Interviewer: The target is the thiamine biosynthesis protein ThiS from Shewanella: MYKGNDSIAISINDESKQVAINSSVQSVIEMYAEVRGVDIQGIAIALNGEVLPRVRWQTVSCLADDKLEIFSVVAGG

The starting nanobody, numbered sequentially along its chain, is: QVQLVESGGGMVQPGGSLRLSCAASGFTFSDYFMSWVRRAPGKGPEWVSVISKKGRSTSYADSVEGRFTISRDNAKNTLYLQMNSLKPEDTALYYCARLDKGGRSSYAYWGQGTQVTVSS

Predicted starting complex, target first:
């Protein structure tokens, strides 16, 4: 088994995902929103059980084994 | 079963303040992230704020940052929204919402809402 040193594993809504080392929370959220077809303006997130304010999404980097919880706080549509 | 009852809305002039409350019952309040959502006339729902289970961290929509403060009292099963420096654009029906356990994207339970009207 081979492990790349340029990626880390994190949990997103209880699912393991590989992300590049030093990925910002913002970049992970953008990818999630695009894949799922959800409006990023209707999303709130928690990092390791605590809410992460939107202003910090771009400056906070994911670390190995981080637990990211993504909430859609408004109904789609 | 799950009930969320909002109160504290009313009519206020621009620059005024209101404090909304949400009484929660039918579930273990401290196990859930909680949120405020609002619906302005002719618009879809807009996220306002979210608070962690213990109340240690919060986040706000850009439009209310610095003016609104979300808080919770887990001993009283109550969520609060302190709204200061109110503007006409804050006029909306405000809902208390319980976010899904485990962080999955899903529709939250919403209360009936409390009306906030900001006009001169």
């Amino acid at each position: 088994m081979y492990k790349g040193n340029d990626s880390i594993a994190i949990s997103i809504n209880d699912e393991s995902k590989q992300v590049a080392i030093n990925s910002s929370v913002q970049s992970v959220i953008e990818m999630y929103a695009e894949v799922r077809g959800v409006d990023i303006q209707g999303i709130a997130i928690a990092l390791n059980g605590e809410v992460l304010p939107r202003v910090r999404w771009q400056t906070v980097s994911c670390l190995a084994d981080d637990k990211l919880e993504i909430f859609s706080v408004v109904a789609g549509g | 079963q799950v009930q969320l009852v909002e109160s504290g809305g009313g009519m206020v002039q621009p620059g005024g303040s209101l404090r909304l409350s949400c009484a929660a019952s039918g579930f273990t309040f401290s196990d859930y992230f909680m949120s405020w959502v609002r619906r302005a006339p002719g618009k879809g729902p807009e996220w306002v704020s979210v608070i962690s289970k213990k109340g240690r961290s919060t986040s706000y929509a850009d439009s209310v940052e610095g003016r609104f403060t979300i808080s919770r009292d887990n001993a009283k099963n109550t969520l609060y929204l302190q709204m200061n420096s109110l503007k006409p654009e804050d006029t909306a029906l405000y809902y208390c919402a319980r976010l899904d356990k485990g962080g999955r994207s899903s529709y939250a339970y919403w209360g009936q809402g409390t009306q906030v009207t900001v006009s001169s």

Designer: All structures and outcomes here come from computational predictions, not measurements.

Interviewer: Is the S35D variant predicted to be a poorer binder than the starting nanobody?

Designer: Yes, poorer. The binder's Ser35, in CDR1, has no consistent contact with ThiS, yet with aspartate there the complex cannot be modelled reliably. The added charge may be hard to accommodate, but no lost contact explains the result.

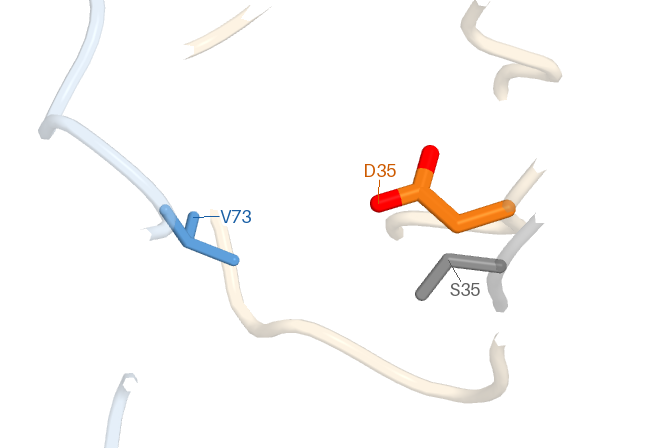
S35D is shown near target Val73, with the old side chain gray, the new one orange and target residues blue. These views use one predicted model apiece and draw its polar contacts as dashes; the text counts only contacts that most of the models share.

Interviewer: Is predicted binding stronger or weaker with S57Y, in CDR2?

Designer: Weaker. The binder's Ser57 rests against target Glu50 and Val51, hydrogen bonding to Glu50 and to the Val51 backbone. Tyrosine gives no dependable binding arrangement, perhaps because its ring carries the hydroxyl too far out to make those bonds.

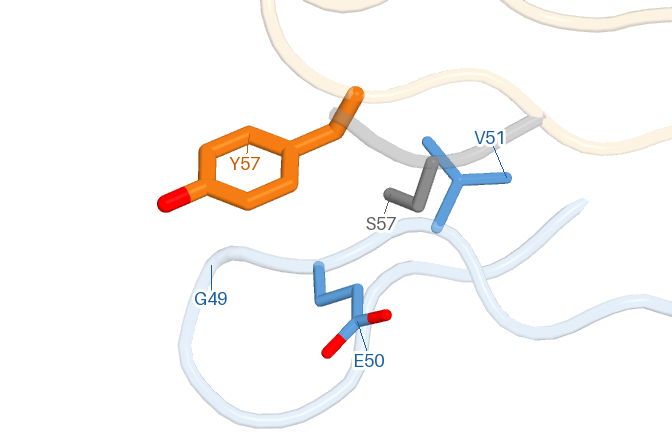
S57Y is shown with target Gly49, Glu50 and Val51.

Interviewer: True or false: S57K would favor binding.

Designer: False; it is predicted to disfavor binding. Lysine might seem a natural partner for target Glu50, but the nanobody's placement becomes uncertain. A long, charged chain apparently cannot replace serine's close hydrogen bonds.

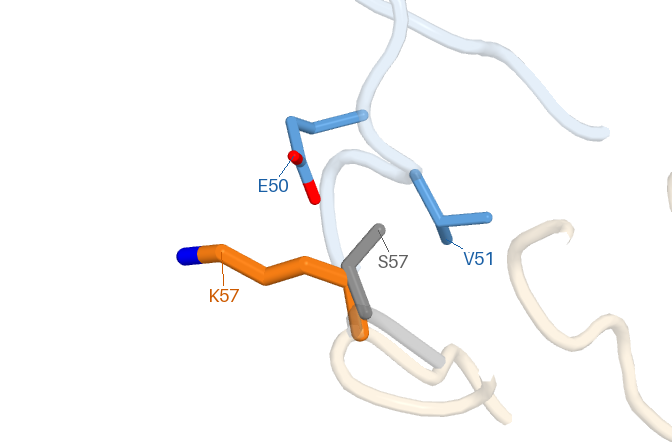
S57K is shown with target Glu50 and Val51.

Interviewer: Does F33Y, in CDR1, make a poorer binder?

Designer: No, it is predicted to bind better, and it becomes the current lead. The binder's Phe33 lies against target Ala46, Gly49, Val51 and Phe71. Tyrosine keeps most of that packing and also reaches target Glu69 with a hydrogen bond. The ring seems to suit the nonpolar patch, and the hydroxyl the acidic residue at its edge.

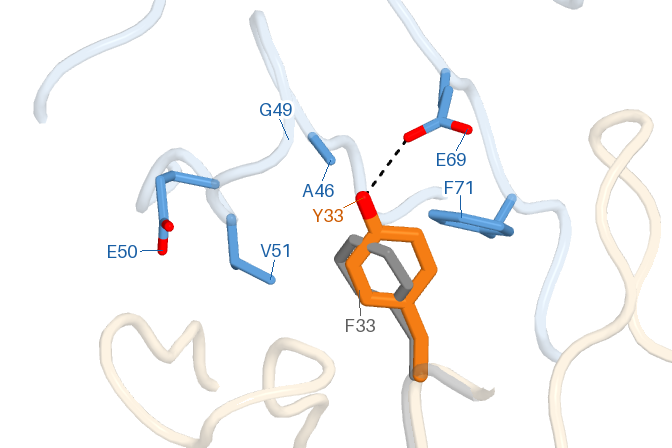
F33Y is shown with target Ala46, Val51, Glu69 and Phe71.

Interviewer: Stronger or weaker with Y107T, in CDR3?

Designer: Neither; predicted binding is about equal, so the current lead keeps Tyr107. That tyrosine lies along target Val73, Val74 and Ala75 and hydrogen bonds to the backbone of Val74 and Ala75. Threonine makes no lasting contact, and the structures do not explain why this costs so little.

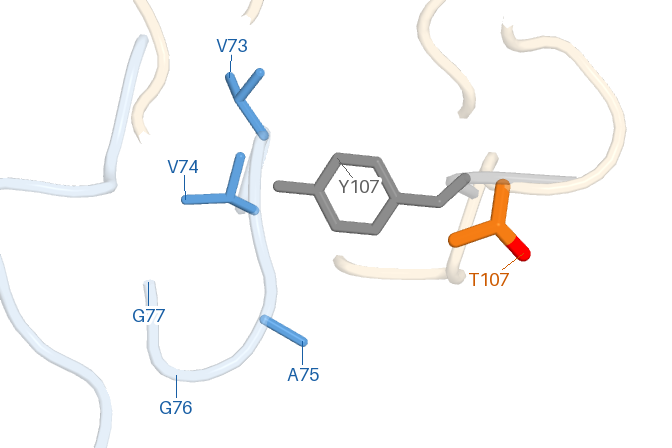
Y107T is shown with target Val73, Val74 and Ala75.

Interviewer: True or false: T58I, in CDR2, would improve on the current lead.

Designer: False; modelled binding is weaker. The binder's Thr58 only grazes target Val51 and Pro53, and isoleucine finds no stable partner. Meanwhile, binder Ser57 loses its hydrogen bond to target Glu50, and binder Tyr33 its packing against target Glu69, so the harm may be indirect.

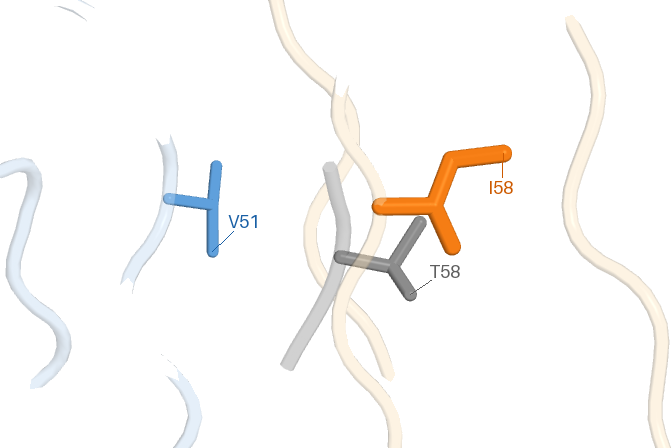
T58I is shown with target Val51.

Interviewer: Is the Y33A variant a poorer binder than the current lead?

Designer: Yes, it is predicted to be far poorer. Alanine lacks both the ring that covers target Ala46, Val51 and Phe71 and the hydroxyl that bonds to Glu69. No reliable complex emerges, suggesting that the binder's Tyr33 is an anchor.

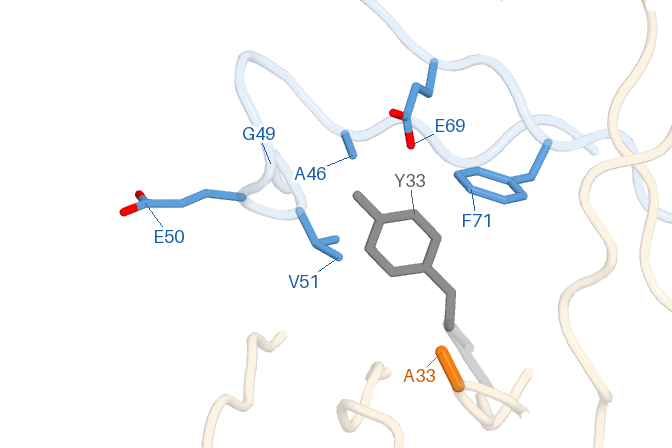
Y33A is shown with target Ala46, Val51, Glu69 and Phe71.

Interviewer: Which word fits predicted binding with S57N, stronger or weaker?

Designer: Weaker. Asparagine still touches target Val51 but loses serine's hydrogen bonds to Glu50 and the Val51 backbone. A new contact between binder Pro45 and target Val73 does not compensate. Polarity alone seems insufficient without serine's geometry.

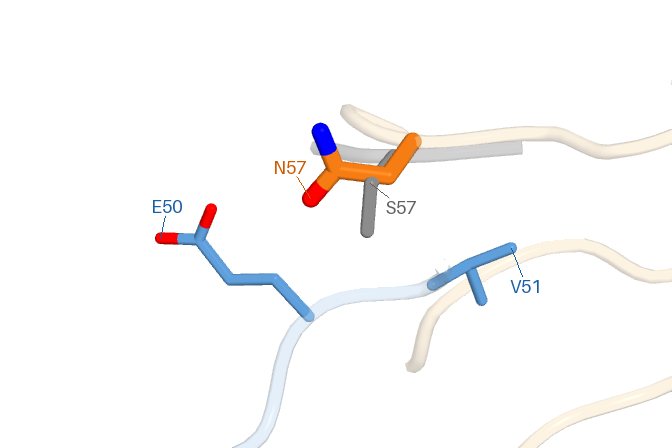
S57N is shown with target Glu50 and Val51.

Interviewer: True or false: S57G would favor binding.

Designer: False; it is expected to weaken binding. Glycine removes the hydroxyl facing target Glu50 and Val51, and the modelled complex becomes unreliable. Smallness is apparently not enough either, and glycine may also loosen the loop.

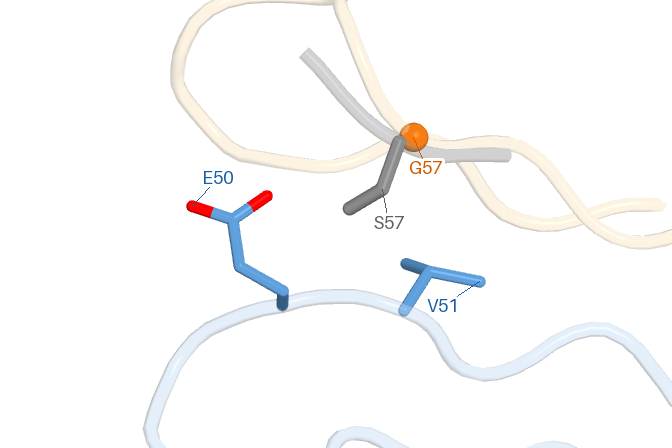
S57G is shown with target Glu50 and Val51.

Interviewer: Does D100I, in CDR3, give a poorer binder?

Designer: No, an equivalent one by prediction, and the swap is not kept. Aspartate and isoleucine both just brush target Phe71. Binder Lys101 no longer sits near the similarly charged target Lys67, but that brings no evident net benefit.

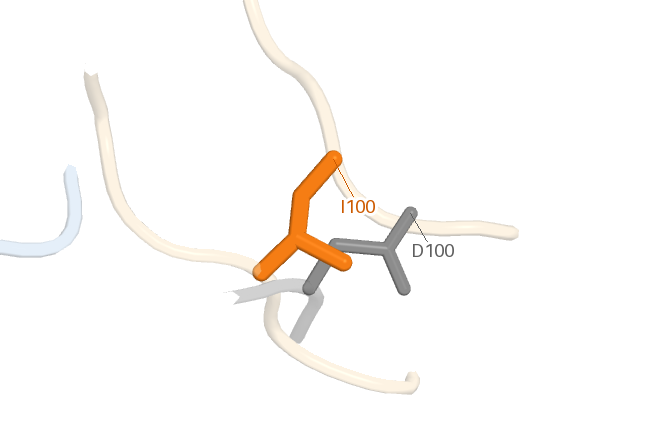
D100I is shown with no target residue near enough to draw.

Interviewer: Stronger or weaker with S105N, also in CDR3?

Designer: Stronger in the prediction, so it joins F33Y in the current lead. Neither serine nor asparagine here consistently touches ThiS. Elsewhere, binder Pro45 gains packing against target Val73 and Ala75, binder Trp47 loses Val73, and binder Lys101 is no longer close to target Lys67. A shift in how the nanobody sits may account for the gain.

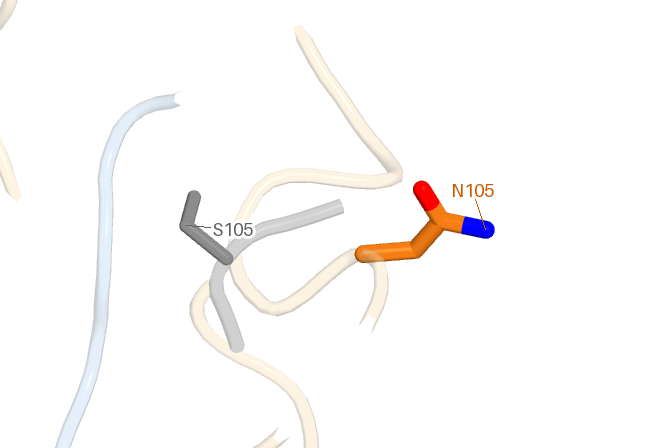
S105N is shown with the old binder laid onto the new pose and no target residue near enough to draw.

Interviewer: True or false: V50L, in CDR2, would favor binding.

Designer: True, according to the prediction, and the swap is carried forward. The binder's Val50 contacts target Ala44 and Val51. Leucine keeps both and extends to Phe71, so its extra length probably fills this hydrophobic space more fully.

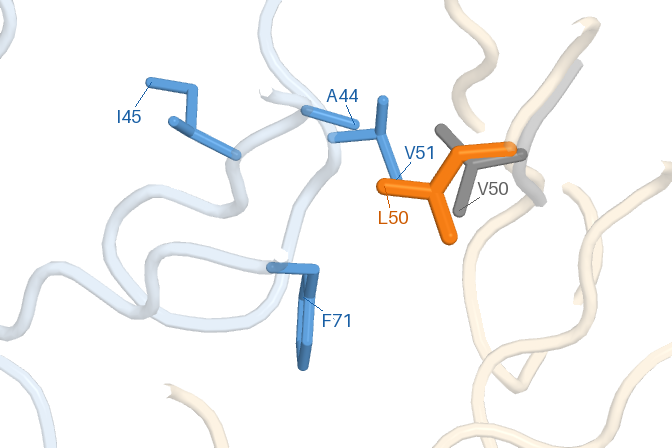
V50L is shown with target Ala44, Ile45, Val51 and Phe71.

Interviewer: With those swaps in place, is Y33F a poorer binder than the current lead?

Designer: Yes, computed binding is poorer. Phenylalanine still covers target Ala46, Gly49, Val51 and Phe71, but loses the contact and hydrogen bond with Glu69. Because only the hydroxyl differs, this supports that bond as the source of tyrosine's advantage.

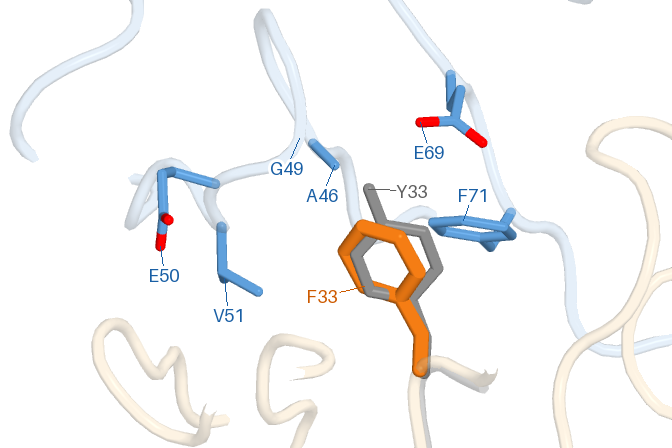
Y33F is shown with target Ala46, Val51, Glu69 and Phe71.

Interviewer: Stronger or weaker for Y33N?

Designer: Far weaker, by prediction, with no trustworthy placement on ThiS. Asparagine can form hydrogen bonds, but is probably too short and polar to cover target Val51 and Phe71 while reaching Glu69 as tyrosine does.

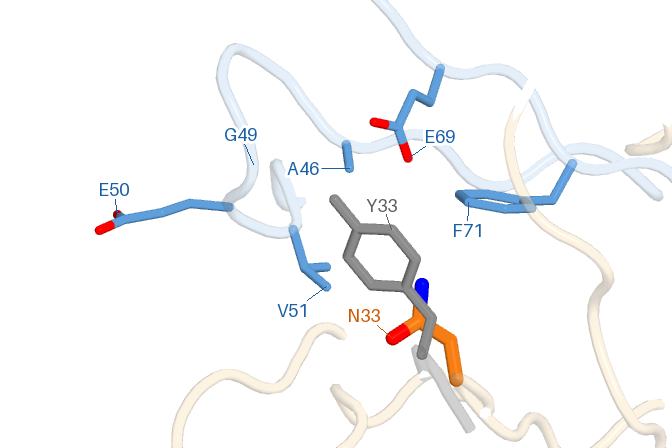
Y33N is shown with target Ala46, Val51, Glu69 and Phe71.

Interviewer: True or false: D100V would improve on the current lead.

Designer: False; predicted binding falls sharply. Valine loses aspartate's faint contact with target Phe71. Binder Gly103 also loses its backbone hydrogen bond to target Ile70, and binder Tyr107 comes away from target Ser72 and Val73. CDR3 may be reshaped, but isoleucine is tolerated here in an earlier lead, so neither lost charge nor branching alone explains it.

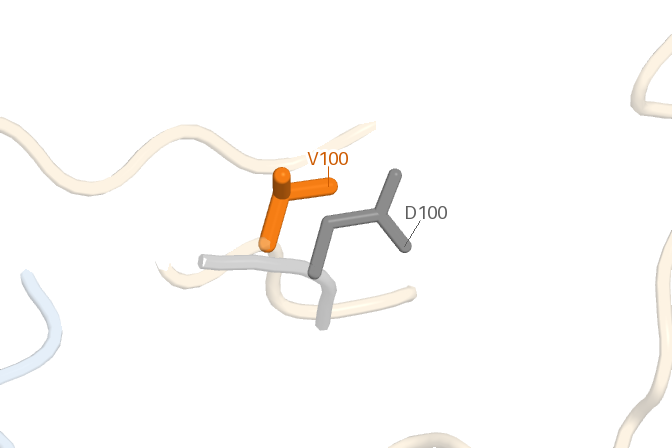
D100V is shown with no target residue near enough to draw.

Interviewer: Is S106L, in CDR3, a poorer binder?

Designer: Yes, it is expected to be much poorer. The binder's Ser106 sits against target Phe71 and hydrogen bonds to the Ser72 backbone. Leucine keeps the packing but loses the bond, and binder Tyr107 loses contact with both target residues. A small polar side chain probably lets this stretch lie close to the target's strand.

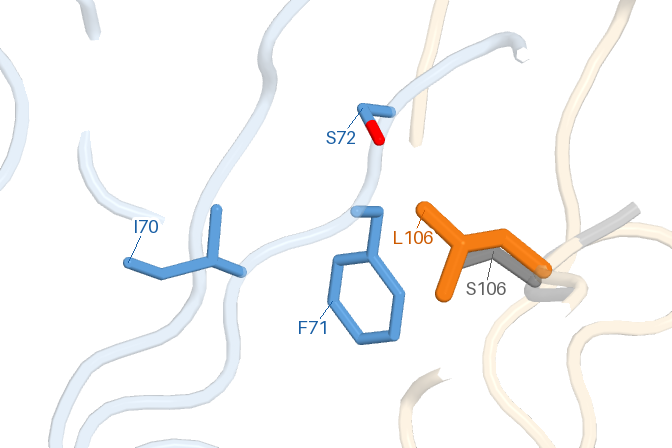
S106L is shown with target Ile70, Phe71 and Ser72.

Interviewer: Which word fits Y33Q, stronger or weaker?

Designer: Weaker, by a large predicted margin. Glutamine reaches farther than asparagine but likewise yields no convincing complex. Its flexible amide side chain seems a poor substitute for a flat ring over target Ala46, Val51 and Phe71.

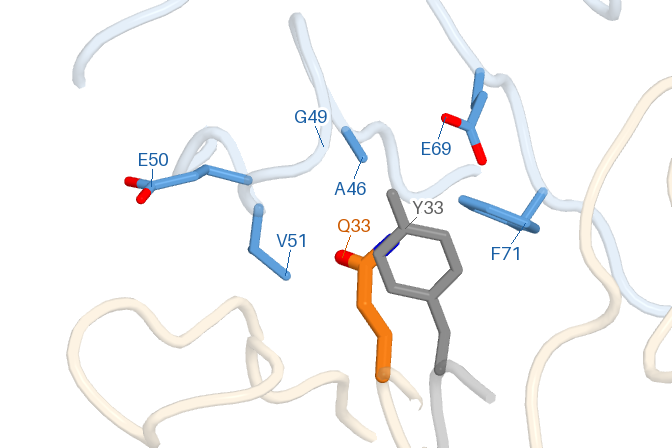
Y33Q is shown with target Ala46, Val51, Glu69 and Phe71.

Interviewer: True or false: Y33H would favor binding.

Designer: False; modelled binding is far worse. Histidine keeps the hydrogen bond to target Glu69 and touches Ala46 and Phe71, but loses packing against Gly49, Val51 and Glu69. The backbone bond between binder Gly103 and target Ile70 also disappears. Bonding to Glu69 apparently cannot make up for a smaller, more polar ring.

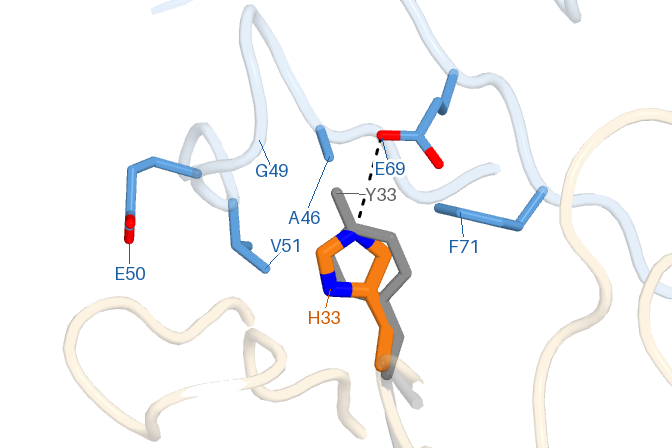
Y33H is shown with target Ala46, Val51, Glu69 and Phe71.

Interviewer: Which variant ranks best overall?

Designer: F33Y/V50L/S105N is predicted to bind far better than the starting nanobody, with moderate confidence in its modelled interface. Its sequence is: QVQLVESGGGMVQPGGSLRLSCAASGFTFSDYYMSWVRRAPGKGPEWVSLISKKGRSTSYADSVEGRFTISRDNAKNTLYLQMNSLKPEDTALYYCARLDKGGRNSYAYWGQGTQVTVSS

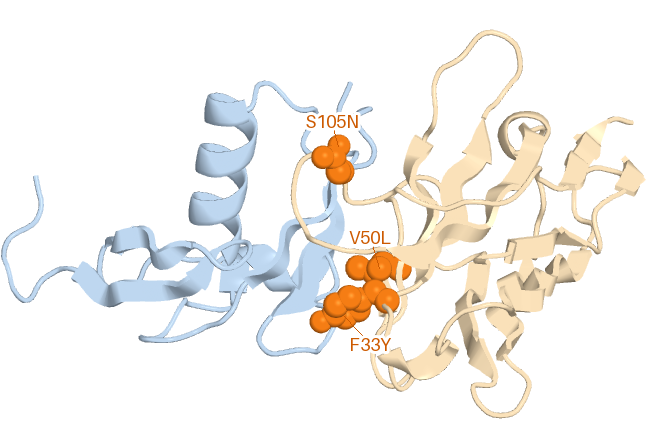
The whole complex is shown with ThiS pale blue, the nanobody pale orange and the F33Y/V50L/S105N side chains as orange spheres.

Interviewer: What does this target want from a binder?

Designer: The predictions favor nonpolar cover over target Ala44, Ala46, Val51 and Phe71, with well-placed hydrogen bonds around it. On the binder, that means tyrosine at 33, whose hydroxyl reaches target Glu69, and leucine at 50, with Leu99 also against target Phe71. They favor serine at binder positions 57 and 106, where it bonds to the target's backbone, and asparagine at 105, apparently for indirect reasons.

In the best variant, binder Val37, Pro45, Trp47 and Tyr107 gather around target Val73, and binder Gly103 pairs with the backbone of target Ile70. Binder Arg56 and Asp62 form salt bridges with target Glu50 and Arg54 respectively, though no swap tests those bridges.

The predictions argue against smaller side chains at binder position 33, replacing Ser57, or introducing aspartate at 35, isoleucine at 58, valine at 100 or leucine at 106. Even positions that hardly touch ThiS call for care, because a swap there can disturb the contacts their neighbors make.